The target was a bacterial protein of the TIGR04255 family, possibly a single domain of it. Its binding site combined a loop rich in proline and hydrophobic residues with neighbouring loops and helices bearing aromatic and charged side chains.

Target sequence: MSEREGVLARAPLIYALSVIRFAPILKLPKLIPDIQHTIRQSLPGFFQMVKGVPPGVMHSGEPNSWAFLNRDADYACVLAMDHMILQSTNYLHFDNHLALFRECIEALVGQAGALDITAIGMRYVDKIEPAEGETLADYLPEAMLPLKCDELAAHGKVPKEQLGISTTTYHLDPEYLHIRCWRQTGMWIPEDLVEPAMVFEIAKQSRNSSKHGAPLQGAFVPVSENGALLDTDAHWPLQLAERLGTEEICTRLDGLHKTANFAFRTVAKDHAFEVWGKAK

Starting design, a 94-residue minibinder: GDEELERLYRDMRRRYRRFMRHYMPDEEVERQVREVLRRLERLARRNPYYRRQIEQAIEYARDFLDDGEFRQAFVYLYYVLKYLYEDMEERRRQ

Computed backbone of the complex, before any changes:
């Protein structure tokens, strides 16, 4: 399969996330300094969190979640006692993403030993914004779109769509694939991704927001009235934890990426690729 | 007190659900953030147990407002109220 389909000149991708979940590592806080020392060349930004506690508010808890960011604050690794995430608002290509996540995984494994994995996942959020004269039907199959509002006329008025969600889950043994289309004006990211994505805003605020100029874009730019979010979520859950090394984890991530990418290419219509593939 | 915190959280949760499900222009987001902040200021005066945490949250949220980052402030305040409410519920159950 050609790699050209994973790199589009006008890619609609606004957010990408990879995750590994594992049996809790209770000693993780003691390992953080050495983990940070290993990955700081690639991800020099750093701060500590207490899960569920907003920044800036006093609390009695010890840190239990750690964020590592690149210089541009558009990649973030988040490490907690039972999972590690690599997320990005400026994803370009899977190979680069995987290389960075491998580095993070190796840093963790180097300190904690082999991981007892409970799940692995890849998730992509694409923002689809039809140009003037276009509709979502030019980009997505009608099966993922509502009935046209004029076909639902009632009492002499044409209804206006407030919220439309299409979701399908496919079992691809051993993987699961969720394809969701969120047709909701003003949505900027699926709700369950808001908390992870706030890491980017926290990082920006710690750099003194008055000196940063424009705020970070992408993750908080809402979809327009005629747009949608396409959410492609491939994961491999395990009923029982399995001890996996870095190479096997990365092989599974590659498989999940291919599953999600194939789904994206299958769902998006030819017109979408004509638009997204145009030279800048 | 505690009843006021619960009412404010439930109101903020409703606002957050609308925010996530319906387009809200920047002007409206700013208006709601400032309204929630005023209610948080009143709550701080009437809930000594959470006063310091509420005052810290207001200061943190103002940094977002000063930079025109109203959507970030909105989300932050939801998570603050969620956290305070859940802490209050845990305290009640002990």

All structures were computed, and changes in binding reflect how a structure prediction model rated each interface, not measurements.

The first candidate carried Val75Ala, in binder helix 4, where valine rested against target Trp188. Predicted affinity was essentially unchanged, and the starting design remained the parent sequence. Ala75 made no consistent target contact, while binder Asp67 gained a salt bridge to target Lys204. The valine's extra bulk appeared dispensable.

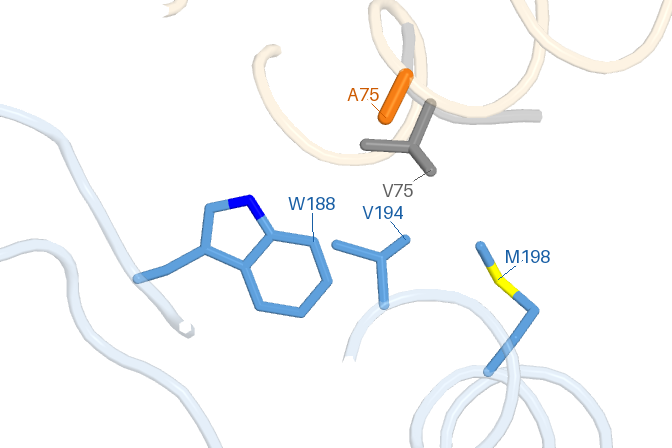
Val75Ala, with the old side chain in gray, the new one in orange, and target Trp188, Val194 and Met198 in blue. Each close-up shows one of several predicted models, with close polar atoms joined by dashes; some don't hold up in repeat predictions, and the text doesn't count them.

Phe19Leu+Val75Ala paired that edit with one in helix 1; both original residues touched target Trp188. Predicted affinity increased, and this became the parent sequence. Leu19 made a backbone hydrogen bond to target Gln184, and Ala75 now met target Trp188. Since Val75Ala alone had been neutral, the gain probably depended on the smaller residue at 19 letting the helices settle differently.

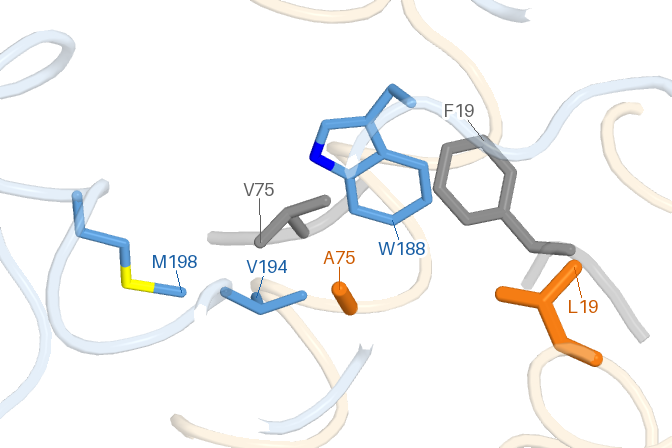
Phe19Leu+Val75Ala beside target Trp188, Val194 and Met198.

Tyr76Leu replaced a helix 4 tyrosine that lay against target Pro54 and Pro55 and hydrogen-bonded to the latter's backbone. The edit was predicted to impair binding and was dropped. Leu76 only grazed target Pro54 and Met198, presumably lacking both the ring's reach and the hydroxyl needed to hold the loop.

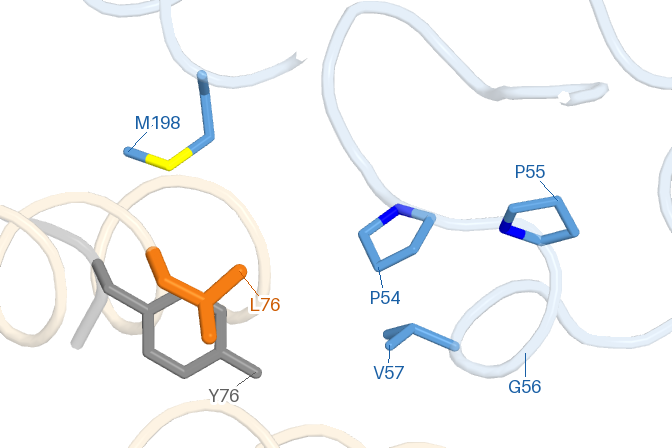
Tyr76Leu with target Pro54 through Val57 and Met198.

In Tyr60Pro+Arg71Lys, the helix 3 tyrosine had contacted target Pro55, Gly56 and Gln205, and the helix 4 arginine target Gly186 and Trp188. Predicted affinity decreased sharply, so the parent sequence stood. The binder could not be placed reliably. Proline lacks the backbone amide hydrogen a helix needs and was the likelier culprit, though neither edit was tested alone.

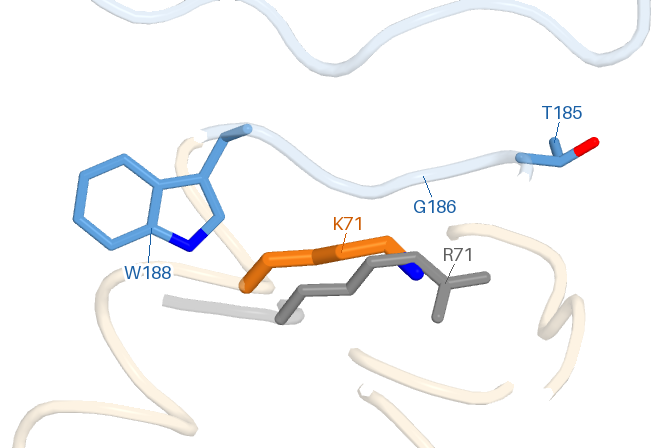
Arg71Lys near target Thr185, Gly186 and Trp188.

Ala57Gly+Phe74Leu altered a helix 3 alanine that brushed target Val57 and a helix 4 phenylalanine with no persistent target contact. The pair was predicted to improve binding and was carried forward. Neither new residue engaged the target steadily, although binder Tyr16, Leu19 and Tyr83 gained contacts with target Glu191, Trp188 and Val57, respectively. Direct contacts did not explain the gain; the binder's helices may have repacked.

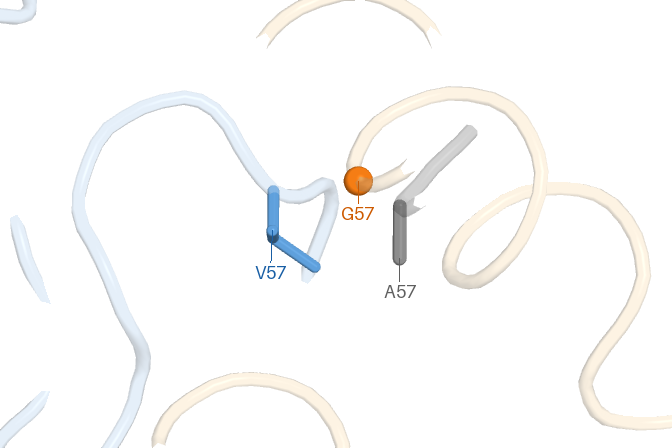
Ala57Gly next to target Val57.

Tyr76Ser removed a ring that, in this parent sequence, touched target Pro54, Met198 and Ile202 while hydrogen-bonding to the target Pro55 backbone. A large decrease in predicted affinity followed, and the candidate was discarded. No dependable complex emerged. Serine retains a hydroxyl but was probably too short to reach the loop or fill the hydrophobic space.

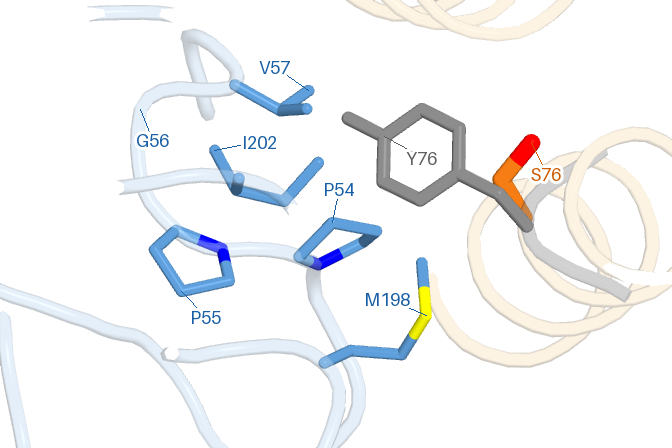
Tyr76Ser among target Pro54, Pro55, Met198 and Ile202.

Gln72Leu changed a helix 4 glutamine that leaned on target Trp188 and hydrogen-bonded to the target Phe220 backbone. Predicted affinity increased, and the edit joined the parent sequence. The binder shifted, seating Leu72 against target Phe200 and Phe220. Binder Leu19 lost its links to target Gln184 and Trp188, but binder Met20 and Arg21 reached target Met187 and Leu163, and binder His22 hydrogen-bonded to target Glu161. Nonpolar packing against the aromatic rings plausibly outweighed the lost hydrogen bonds.

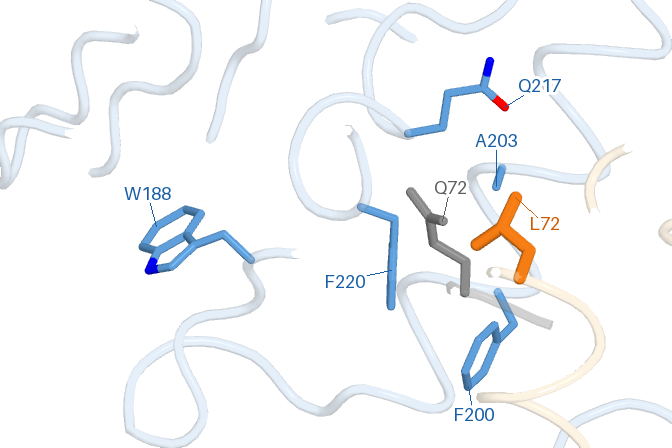
Gln72Leu with target Trp188, Phe200, Ala203, Gln217 and Phe220.

Tyr79Leu, further along helix 4, replaced a ring lying against target Pro196 and Phe200. It was predicted to impair binding and was set aside. The binder moved, Leu79 met target Glu195 and Met198 instead, and the recently gained contacts of binder Met20, Arg21 and His22 disappeared. Tyrosine seemed to help hold the new orientation.

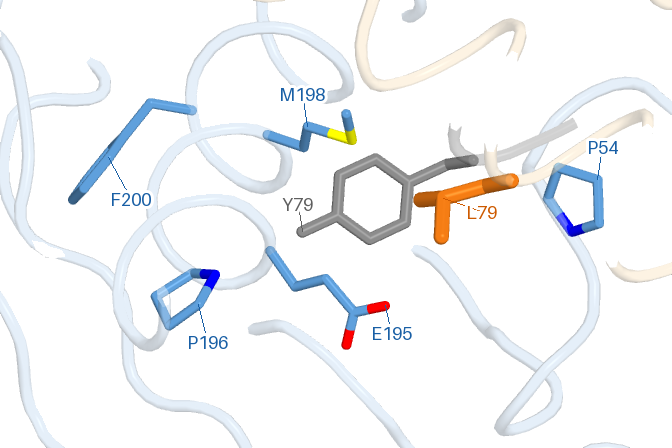
Tyr79Leu near target Glu195, Pro196, Met198 and Phe200.

Leu19Phe+Arg71Asp edited two residues touching target Met187: the leucine also shared a backbone hydrogen bond with it, and the arginine also reached target Pro222. Predicted affinity decreased steeply, and neither edit was kept. In a displaced complex, Phe19 had no stable partner and Asp71 scarcely reached target Pro222. The bulkier ring and the short acidic side chain could each have loosened the hold on that methionine.

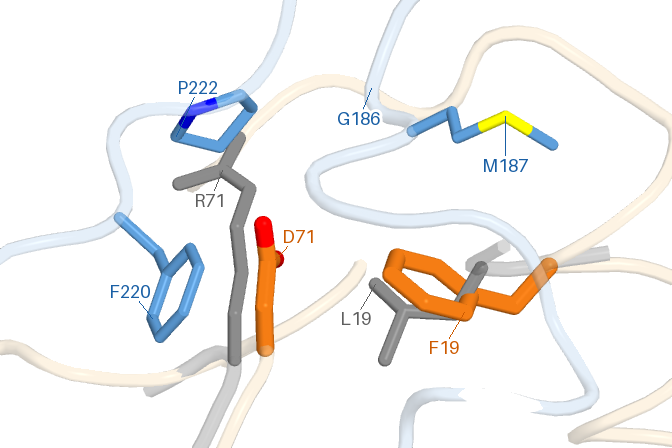
Leu19Phe+Arg71Asp with target Gly186, Met187, Phe220 and Pro222.

Next came Tyr60His+Tyr79Trp. Binder Tyr60 had touched target Pro55, Gly56 and Lys204 and hydrogen-bonded to target Glu201, while binder Tyr79 covered target Pro196 and Phe200. The combination was predicted to impair binding severely and was rejected. The binder repositioned, with His60 hydrogen-bonding to target Gln205 and Trp79 spreading over target Gly52 through Pro55, Glu195 and Met198. Aromatic character alone was apparently insufficient at one or both positions.

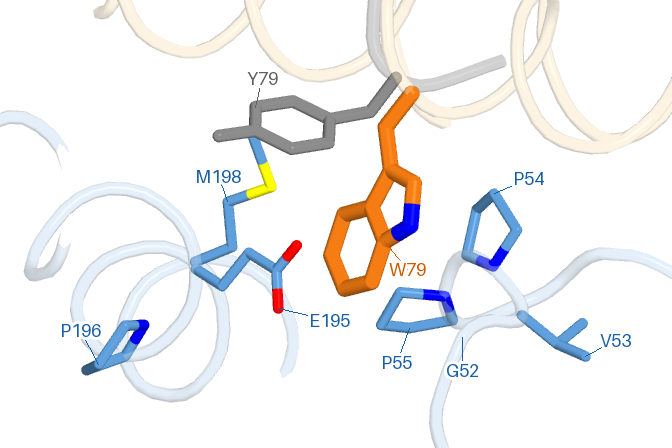
Tyr79Trp beside target Gly52 through Pro55, Glu195, Pro196 and Met198.

Gln56Glu+Glu69Asp involved a helix 3 glutamine that contacted target Val57 and Met58, hydrogen-bonding to the latter's backbone, and a loop glutamate that skimmed target Arg207 and Gln217. Predicted affinity decreased greatly, leaving the parent sequence in place. Glu56 preserved the glutamine's contacts, but the binder shifted and Asp69 sat near target Glu201. Repulsion between these acids may have contributed, although the added charge at 56 could not be excluded.

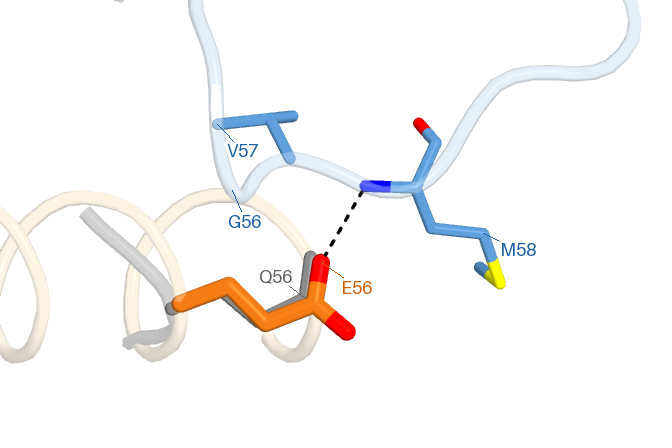
Gln56Glu alongside target Gly56, Val57 and Met58.

Glu69Tyr changed only that loop glutamate, at the fringe of target Arg207 and Gln217. The candidate was predicted to impair binding and was not retained. Tyr69 made only glancing contact with target Pro215 and Leu216, while binder Arg21 and His22 lost target Leu163 and Glu161. The sparse local contacts offered no clear explanation.

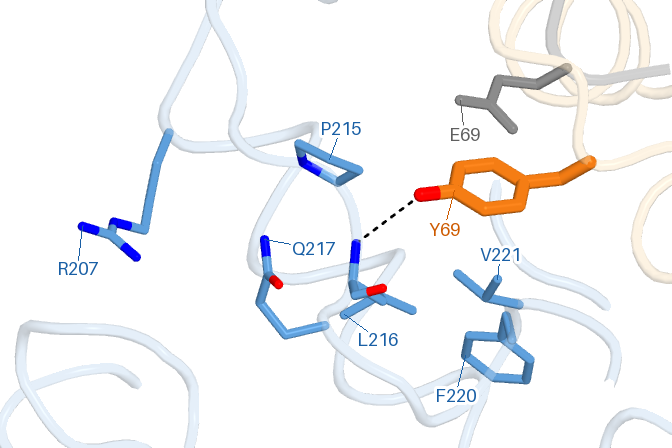
Glu69Tyr near target Arg207, Pro215, Leu216 and Gln217.

Leu72Ile+Tyr76Arg replaced the leucine against target Phe200 and Phe220 and the tyrosine spanning target Pro54, Pro55 and Phe200. There was a large decrease in predicted affinity, and both edits were dropped. No trustworthy binding arrangement was found. Arginine probably put a charge into hydrophobic surroundings, consistent with the earlier losses at 76, though isoleucine's branching may also have fitted poorly.

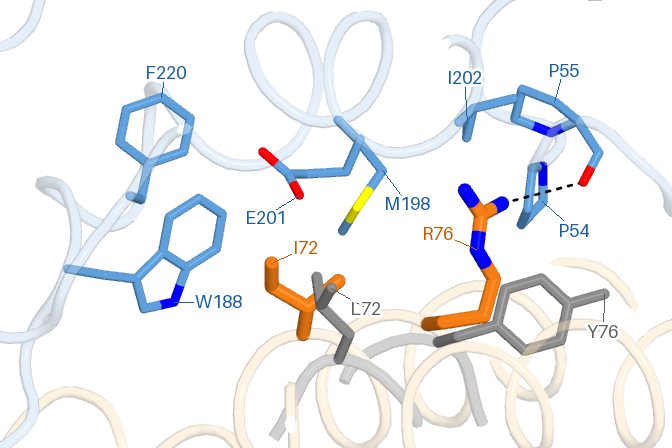
Leu72Ile+Tyr76Arg with target Pro54, Pro55, Trp188, Met198 and Phe220.

Leu19Ile swapped the helix 1 leucine on target Met187 for its isomer. Predicted affinity held about level, and the parent sequence kept leucine. Ile19 lost the packing but retained the backbone hydrogen bond with target Met187, and binder Tyr60 gained a backbone hydrogen bond to target Lys204. The backbone link at 19 perhaps mattered more than the exact aliphatic shape.

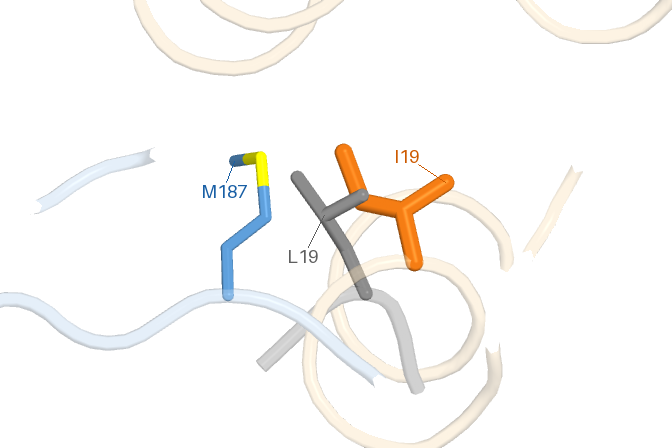
Leu19Ile next to target Met187.

Tyr60Asp+Phe64Gly removed two helix 3 rings, the first touching target Pro55, Gly56, Glu201 and Lys204, the second target Phe200 and Lys204. This was predicted to impair binding heavily and was not adopted. In the shifted complex, Asp60 met target Ile202 and Gln205, and Gly64 hardly reached the target. Binder Asp63 lost its salt bridge to target Lys204, and binder Leu72 left target Phe200. Lost aromatic packing and a helix loosened by glycine were both plausible causes.

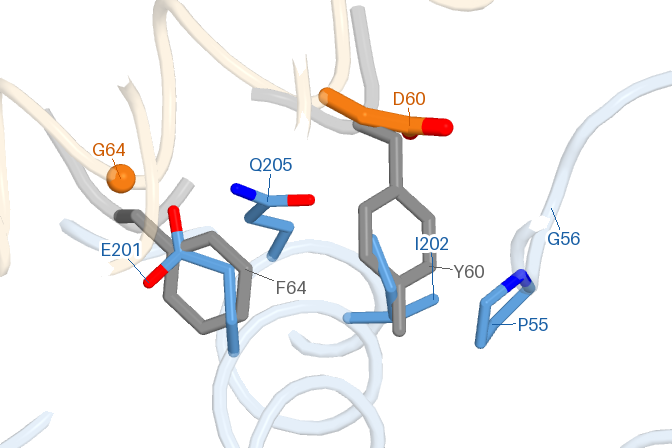
Tyr60Asp+Phe64Gly, with the old binder overlaid on the new pose, near target Pro55, Gly56, Glu201, Ile202 and Gln205.

The best design overall was Phe19Leu+Ala57Gly+Gln72Leu+Phe74Leu+Val75Ala, with a confidently modelled interface and far higher predicted affinity than the start.

Final sequence: GDEELERLYRDMRRRYRRLMRHYMPDEEVERQVREVLRRLERLARRNPYYRRQIEQGIEYARDFLDDGEFRLALAYLYYVLKYLYEDMEERRRQ

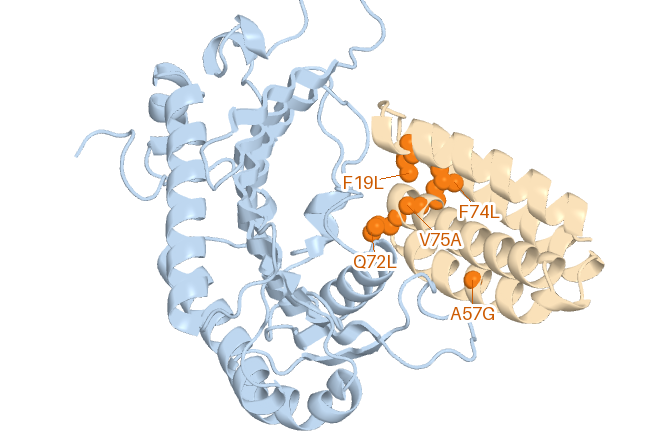
The final complex, with the target in pale blue, the binder in pale orange, and side chains differing from the start as orange spheres.

Overall, the predictions favored a hydrophobic, aromatic face on binder helices 3 and 4. Leucine at 72 suited target Phe200 and Phe220, tyrosine at 76 supplied a ring and a hydrogen bond for the target's proline-rich loop, and tyrosine at 79 covered target Pro196 and Phe200. Binder Tyr60, Phe64 and Arg71 also appeared worth keeping, though they were edited only in pairs. Around this core, binder Gln53 and Gln56 hydrogen-bonded to the target Met58 backbone, and binder Asp63 and Asp67 paired with target Lys204 and Arg207.

The predictions also favored leucine or isoleucine at binder position 19, beside target Met187, and Gly57 together with Leu74, while tolerating alanine at 75. They disfavored smaller residues at 76, leucine at 79 and tyrosine at 69. On the less direct evidence of paired edits, they also argued against proline or glycine in place of the helix 3 rings, a charge at 76, and an acid close to target Glu201.